# Side-chain replacements in a minibinder against a Massilia glaciei Hpt domain-containing protein

Target sequence, possibly one domain of the full protein: MVSLMSRGFSEPQENAMTPTDLPAACGDAPEGSPAAILDTEEGLDRVMGNRALYARMLRRFRAEYEGFSAALGVVLGAGETERAKRQAHTLKGAAGMIGACRVHQQAGALEDAIGGVAGAGLWQPELAKLDRELGLALRALDGALGDKSGPGAIG

Starting minibinder, 86 residues: SLAEDIAARLRELGREMAAAILNNDPPAYERLQEEFLDLAQDFAEAARRDPDVSDEEERALYDEVLNALFPAWRERRRRRRRRRRR

Co-folded model of the target and the binder:
């Protein structure tokens, strides 16, 4: 249940080290690169090129975040908005760490929708978008691990 | 408490990982990060049992760790940029 990145950063991060969502996390984007479903070059750089350690991080991410959107929906439906906001913040950090750039961005958008600058703006659409992006990222993660898994892989 | 002891070690590991990055020491980084990942699991378990550890305190712990790491990652990325230009 616990991941290295289970705790991210406070939402209003106006201080030094503001890109505490991971600095330029996904986002010293190479020239011409849109937000990546999984940017393995950046993820490997976070672990100094250690492929085995990166693979371990990917497996931990999968174990921690498979089914996460449904679980978060339950927390939100129960009205536990502070808990949900912290969980979205944690996913944002973890996704950035492994190079799951679109999940990183969408978790931030969901965190904002929960946190109430647009609090009257509904979190439900942002959660639906997050579920889609997380599904894409988990499938890409399986490919990076060499599981021969496309979408709907067994195991 | 056990949770506080593990948190202190996690903070130390964050600083040591940053030093390993800055010293360009991948074996040290690998060992430290493996220990960090294992202790992070232990911390979560200990924190569940310890009413003195709040979600806010757990967040602050990992913020401290990441604040130690960010400058080191930024510097490493600058060094690696030169490699791409051959």
């Amino acid at each position: 249940m616990v991941s290295l990145m289970s705790r991210g950063f406070s939402e209003p991060q106006e201080n030094a080290m503001t890109p505490t969502d991971l600095p330029a996390a996904c986002g010293d984007a190479p020239e011409g690169s849109p937000a990546a479903i999984l940017d393995t070059e950046e993820g490997l750089d976070r672990v100094m090129g250690n492929r085995a350690l990166y693979a371990r991080m990917l497996r931990r991410f999968r174990a921690e975040y498979e089914g996460f959107s449904a679980a978060l929906g339950v927390v939100l439906g129960a009205g536990e908005t502070e808990r949900a906001k912290r969980q979205a913040h944690t996913l944002k950090g973890a996704a950035g760490m492994i190079g799951a750039c679109r999940v990183h961005q969408q978790a931030g958008a969901l965190e904002d929708a929960i946190g109430g600058v647009a609090g009257a703006g509904l979190w439900q659409p942002e959660l639906a978008k997050l579920d889609r992006e997380l599904g894409l990222a988990l499938r890409a993660l399986d490919g990076a691990l060499g599981d021969k898994s496309g979408p709907g892989a067994i195991g | 408490s056990l949770a506080e002891d593990i948190a202190a070690r996690l903070r130390e590991l964050g600083r040591e990982m940053a030093a390993a990055i800055l010293n360009n020491d991948p074996p040290a980084y690998e060992r430290l990060q493996e220990e960090f990942l294992d202790l992070a699991q232990d911390f979560a378990e200990a924190a569940r049992r310890d009413p003195d550890v709040s979600d806010e305190e757990e967040r602050a712990l990992y913020d401290e760790v990441l604040n130690a790491l960010f400058p080191a990652w930024r510097e490493r990325r600058r060094r690696r940029r030169r490699r791409r230009r051959r």

The target site is mostly helical. It presents many basic side chains (Arg46, Arg56, Arg60, Arg83, Lys85, Arg86), acidic ones such as Glu42, Asp45 and Glu82, and the polar His89 and Thr90. Val47, Met48, Leu53, Met57 and Met97 supply nonpolar surface.

All structures and binding effects here are computed, and only experiments could confirm them. Each mutant is built from and compared with the baseline, the best design up to that point.

## N67V+R77Y

Q: What follows from combining N67V+R77Y in binder helix 3?

A: The mutant is inferior by the score and is dropped. It trades an amide and a positive charge for more hydrophobic groups. Neither it nor the starting design can be placed reliably on the target, so contacts offer no explanation, and the two effects cannot be separated.

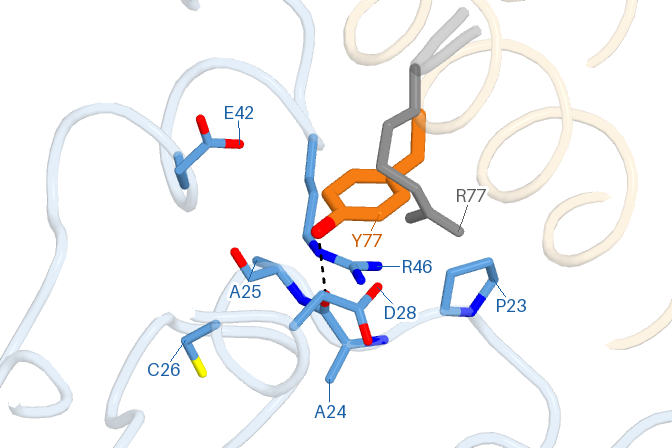
R77Y is shown with the old side chain in gray, the new one in orange and target residues, including Asp28, Glu42 and Arg46, in blue. Here and below, any dashes link polar atoms that lie close in one sampled model; a bond that most other predictions lack is treated as absent in the text.

## R76V

Q: How does R76V, a short branched side chain in place of a long cation in helix 3, compare?

A: It is predicted to bind worse, and Arg76 stays. Valine generally suits helices less well than arginine, which may matter, but there is no dependable model of the interface.

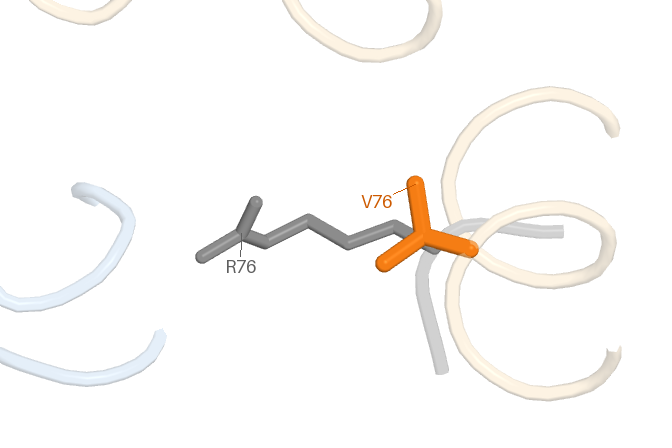
R76V is shown with the old binder overlaid on the new pose and no target residue near enough to draw.

## Y29D

Q: Y29D exchanges an aromatic ring in helix 2 for a small acid. What is the effect?

A: The replacement is expected to reduce affinity, so Tyr29 remains. The binder's placement is still uncertain, and no particular contact can be blamed.

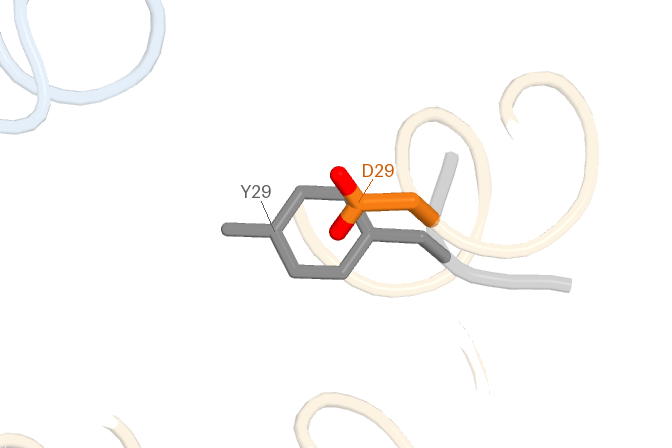
Y29D is shown with the old binder overlaid on the new pose and no target residue in range.

## D55G+E58R

Q: What happens when D55G+E58R replaces two acids in helix 3?

A: This mutant is predicted to bind worse and is set aside. Glycine could loosen the helix, and a more positive binder might suit the arginine-rich site poorly. Without a reliable pose, both ideas are conjecture.

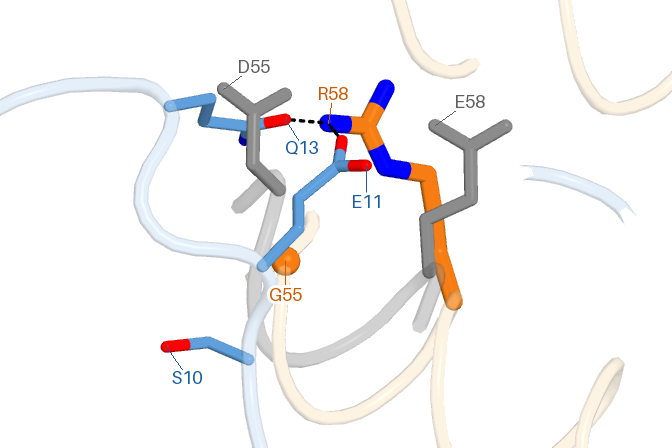
D55G+E58R appears with target Ser10, Glu11 and Gln13, the old binder overlaid on the new pose.

## D63L

Q: D63L makes an acidic position in helix 3 hydrophobic. How does it fare?

A: It is inferior by the score, and Asp63 is retained. Neither version settles into a trustworthy complex, leaving the cause open.

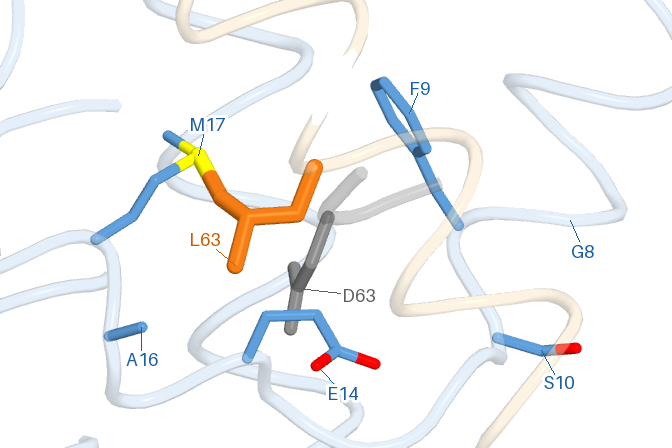
D63L is shown near target Phe9, Ser10, Glu14 and Met17.

## F70K

Q: What does F70K, a flexible cation in place of a ring in helix 3, do?

A: It is expected to reduce affinity, so the starting design remains the baseline. Lost nonpolar surface is a possible reason, though the docking is too uncertain to confirm it.

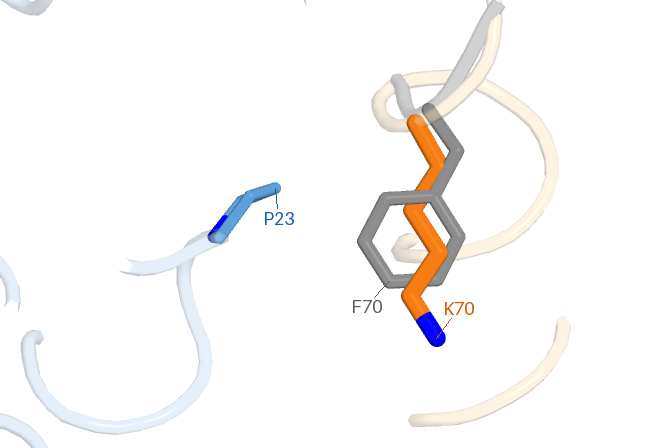
F70K appears beside target Pro23, the old binder overlaid on the new pose.

## R74A

Q: R74A trims an arginine in helix 3 to a methyl group. What results?

A: The mutant is predicted to bind better and becomes the baseline. The binder now takes a credible position on the target, yet Ala74 makes no consistent contact. The benefit is presumably indirect, perhaps from alanine's preference for helices or the removal of a bulky positive group.

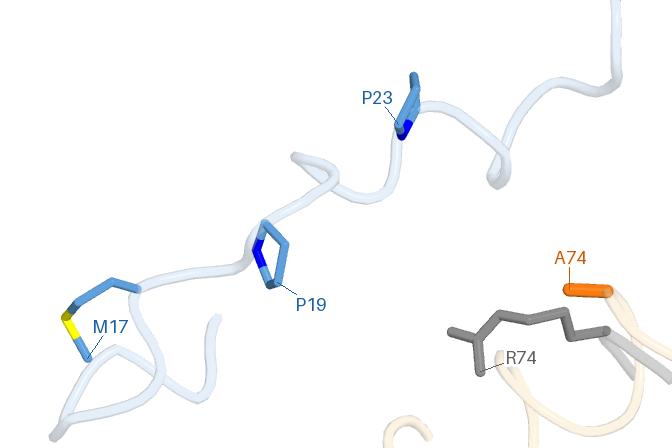
R74A is shown with target Met17, Pro19 and Pro23.

## E58Q

Q: E58Q neutralizes a side chain in helix 3 while preserving its size. How does the prediction respond?

A: The replacement is expected to enhance affinity and is carried forward. Binder Glu58 only grazes target Arg7 and Gly8, whereas Gln58 lies against target Arg86 and hydrogen-bonds to it.

The binder also moves. Its Asp55 gains a salt bridge to target Arg86, a hydrogen bond to the backbone of Arg83 and contact with Glu82, while binder Arg59 no longer sits near the like charge of Arg86. The gain plausibly comes from this whole rearrangement.

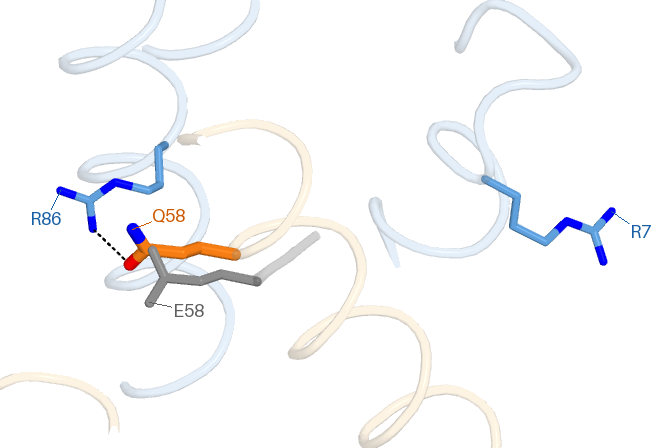
E58Q is shown with target Arg7 and Arg86.

## D63N

Q: What comes of a similar acid-to-amide replacement, D63N, in the same helix?

A: The mutant is predicted to bind far worse and is discarded. In the baseline, Asp63 hydrogen-bonds to target His89; with Asn63, the binder has no reliable placement. A carboxylate may be a stronger partner for histidine than a neutral amide. That would also fit D63L, although it was tested before a clear pose existed.

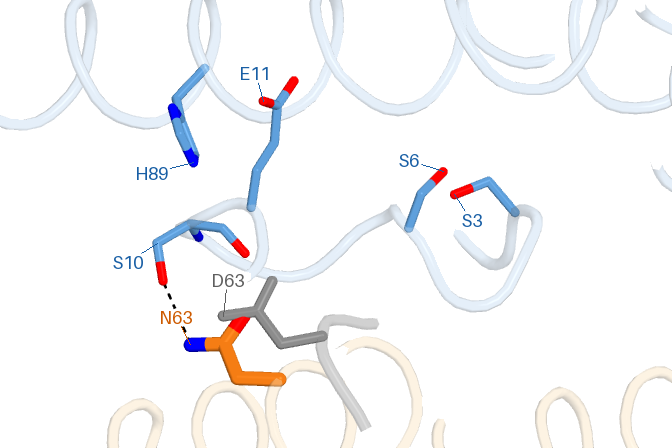
D63N is shown with target Ser6, Ser10, Glu11 and His89.

## Q41D+Y62Q

Q: Q41D+Y62Q puts an acid in helix 2 and an amide in helix 3. How does the pair compare?

A: It is superior by the score, and both replacements join the baseline. Binder Gln41 and Tyr62 merely brush target Arg60 and Thr90, respectively. Now Asp41 forms a salt bridge with Arg60, while Gln62 rests against target His89 and Thr90 and hydrogen-bonds to the latter.

The pose adjusts, costing binder Gln58 its hydrogen bond to target Arg86. The new polar pairings appear to outweigh that loss, but neither replacement can be credited alone.

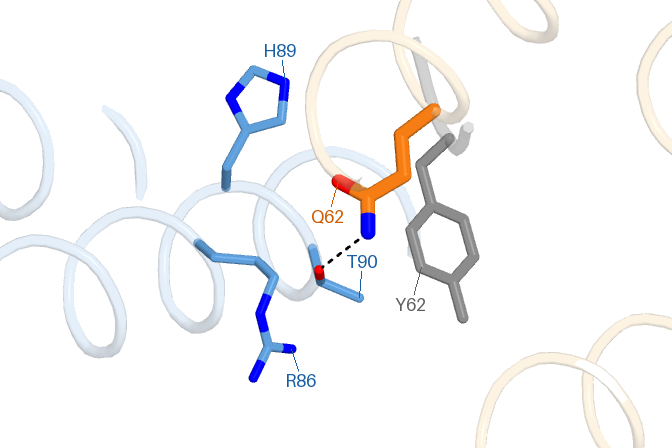
Y62Q is shown with target Arg86, His89 and Thr90.

## D55Q

Q: What is the effect of D55Q, a longer, neutral side chain in helix 3?

A: It is expected to reduce affinity sharply, so Asp55 stays. Gln55 still touches target Arg83 and Arg86, but loses the Arg86 salt bridge, the bond to the Arg83 backbone and the Glu82 contact. As the binder shifts, its Gln62 also loses the hydrogen bond to target Thr90. The short acid probably anchors this end of the helix, consistent with the earlier D55G+E58R result.

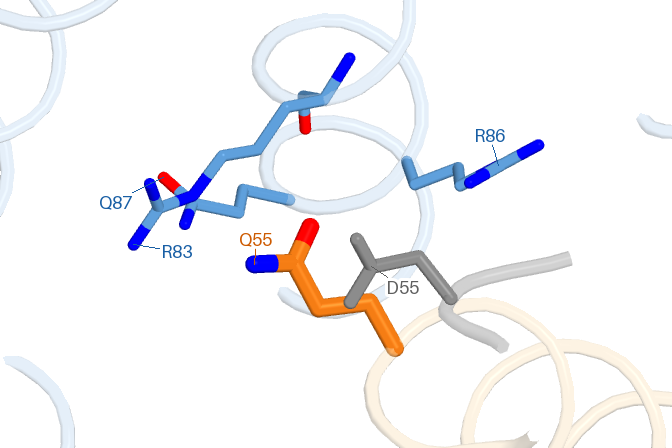
D55Q appears with target Arg83, Arg86 and Gln87, the old binder overlaid on the new pose.

## W73F

Q: W73F substitutes a smaller aromatic ring in helix 3. What happens?

A: The mutant is far inferior by the score and is not kept. Binder Trp73 packs against target Arg46 and Met97 and hydrogen-bonds to the Arg46 backbone. With Phe73, no dependable complex emerges. Phenylalanine lacks both the indole NH and part of the ring surface, and either loss could matter.

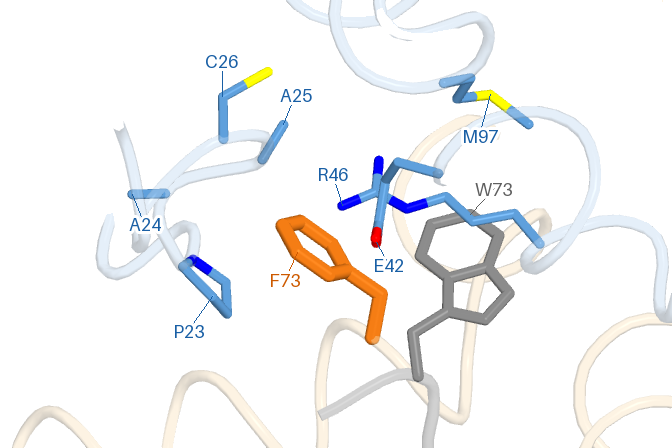
W73F is overlaid on the earlier design's pose near target Ala25, Glu42, Arg46 and Met97.

## W73Q

Q: How does W73Q, which offers a hydrogen-bond donor without a ring, perform?

A: It is predicted to bind far worse, and Trp73 remains. The defined pose, with tryptophan against target Arg46 and Met97, again gives way to an uncertain one. A donor alone seems insufficient, suggesting that tryptophan's value lies in holding one on a broad, rigid surface.

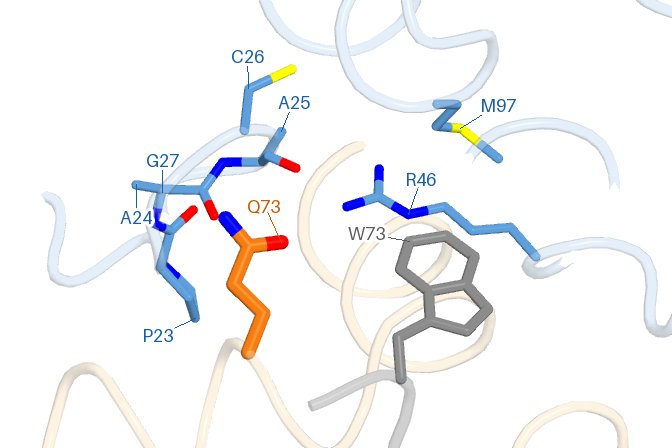
W73Q is overlaid on the earlier design's pose near target Ala25, Arg46 and Met97.

## R77K

Q: R77K swaps one positive side chain for another in helix 3. What is the outcome?

A: The mutant is predicted to bind better and becomes the baseline. Binder Arg77 forms salt bridges with target Asp28 and Glu42 but lies close to the positive Arg46. In a shifted pose, Lys77 keeps only the Glu42 bridge and avoids that like-charge approach. Relief of repulsion may be worth more here than the lost bridge.

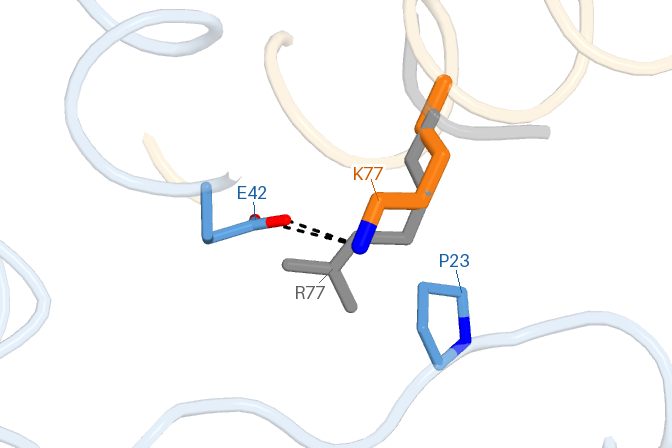
R77K appears with target Pro23 and Glu42, the old binder overlaid on the new pose.

## Y29F+W73M

Q: Y29F+W73M removes a hydroxyl in helix 2 and puts a flexible thioether in helix 3. What follows?

A: The pair is expected to reduce affinity greatly and is rejected. Binder Tyr29 and Trp73 both hydrogen-bond to the backbone of target Arg46, and both bonds disappear. Much of the packing survives: Phe29 keeps target Met48 and Leu53, though not Val47, and Met73 keeps Arg46 and Met97.

The binder repositions, so its Glu30 meets target Leu53 in place of its Gln33, while its Asp55 and Arg59 stop packing against target Glu82 and Lys85, respectively. Nonpolar contact apparently cannot substitute for the backbone bonds, although each replacement's share of the loss is unknown.

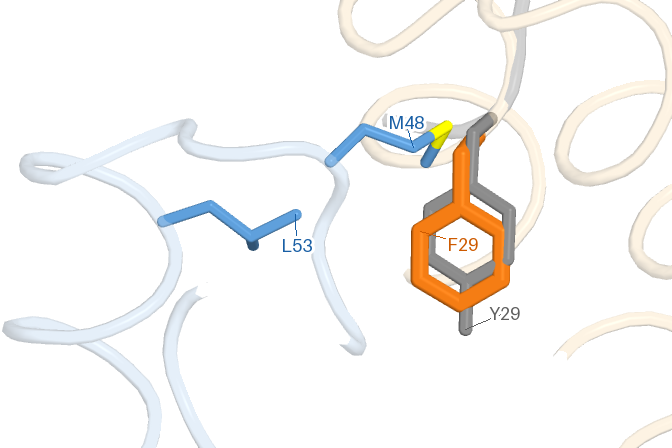
Y29F appears with target Met48 and Leu53, the old binder overlaid on the new pose.

## D5R+R80N

Q: D5R+R80N reverses a charge in helix 1 and removes one in helix 3. How does it compare?

A: It is inferior by the score, leaving the baseline unchanged. Binder position 5 has no persistent target contact in either form. Binder Arg80 forms a salt bridge with target Asp45, which Asn80 scarcely reaches in the altered pose. That loss is the likeliest cause, but an indirect effect of D5R cannot be excluded.

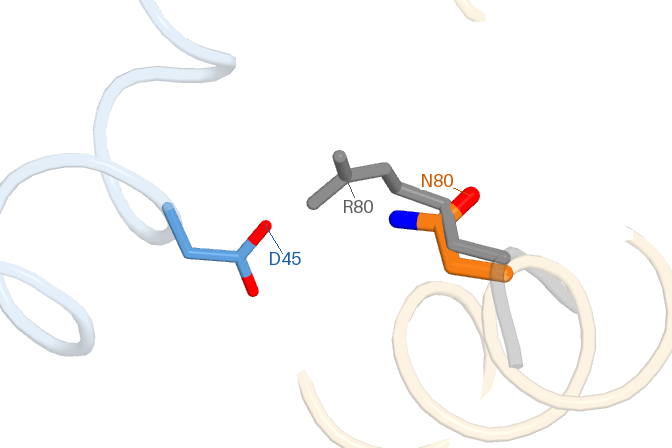
R80N is shown with target Asp45.

## Q41D+E58Q+Y62Q+R74A+R77K

The best design carries these five replacements. It is predicted to bind far better than the starting design, and its interface is modelled with confidence.

Final sequence: SLAEDIAARLRELGREMAAAILNNDPPAYERLQEEFLDLADDFAEAARRDPDVSDEEQRALQDEVLNALFPAWAERKRRRRRRRRR

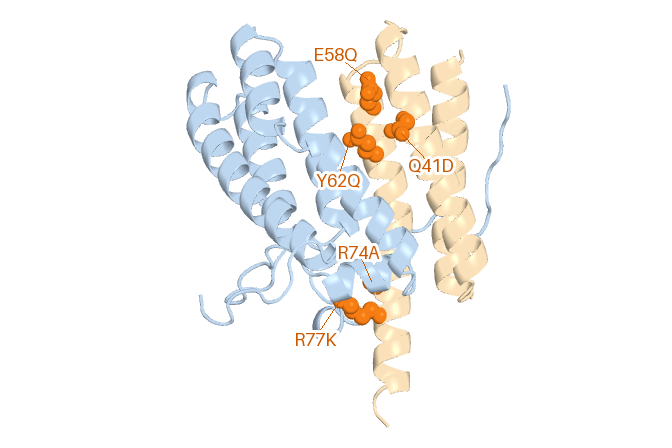
The whole final complex shows the target in pale blue, the binder in pale orange and side chains that differ from the start as orange spheres.

## What this target wants from a binder

The predictions favor aromatic side chains that both pack and donate a hydrogen bond. Binder Tyr29 and Trp73 reach the backbone of target Arg46 while covering the nonpolar surface of Val47, Met48, Leu53 and Met97. The evidence is strongest for Trp73, where single replacements bring large losses.

Along helix 3, the models favor aspartates at binder positions 55 and 63, facing target Arg86 and His89, and glutamines at 58 and 62, against target Arg86 and Thr90. In helix 2, Asp41 pairs with target Arg60, though it was tested only together with Gln62. Positive side chains suit the target's acidic patch, with binder Arg76 and Arg80 meeting Asp45, and Lys77 meeting Glu42. Alanine is preferred to arginine at binder position 74, despite making no lasting contact.

The predictions argue against neutralizing binder Asp55 or Asp63, giving up the aromatic hydrogen-bond donors, making Phe70 a lysine, or removing the arginines that face target Asp45. They also suggest keeping the binder's positive charges clear of target Arg46 and Arg86.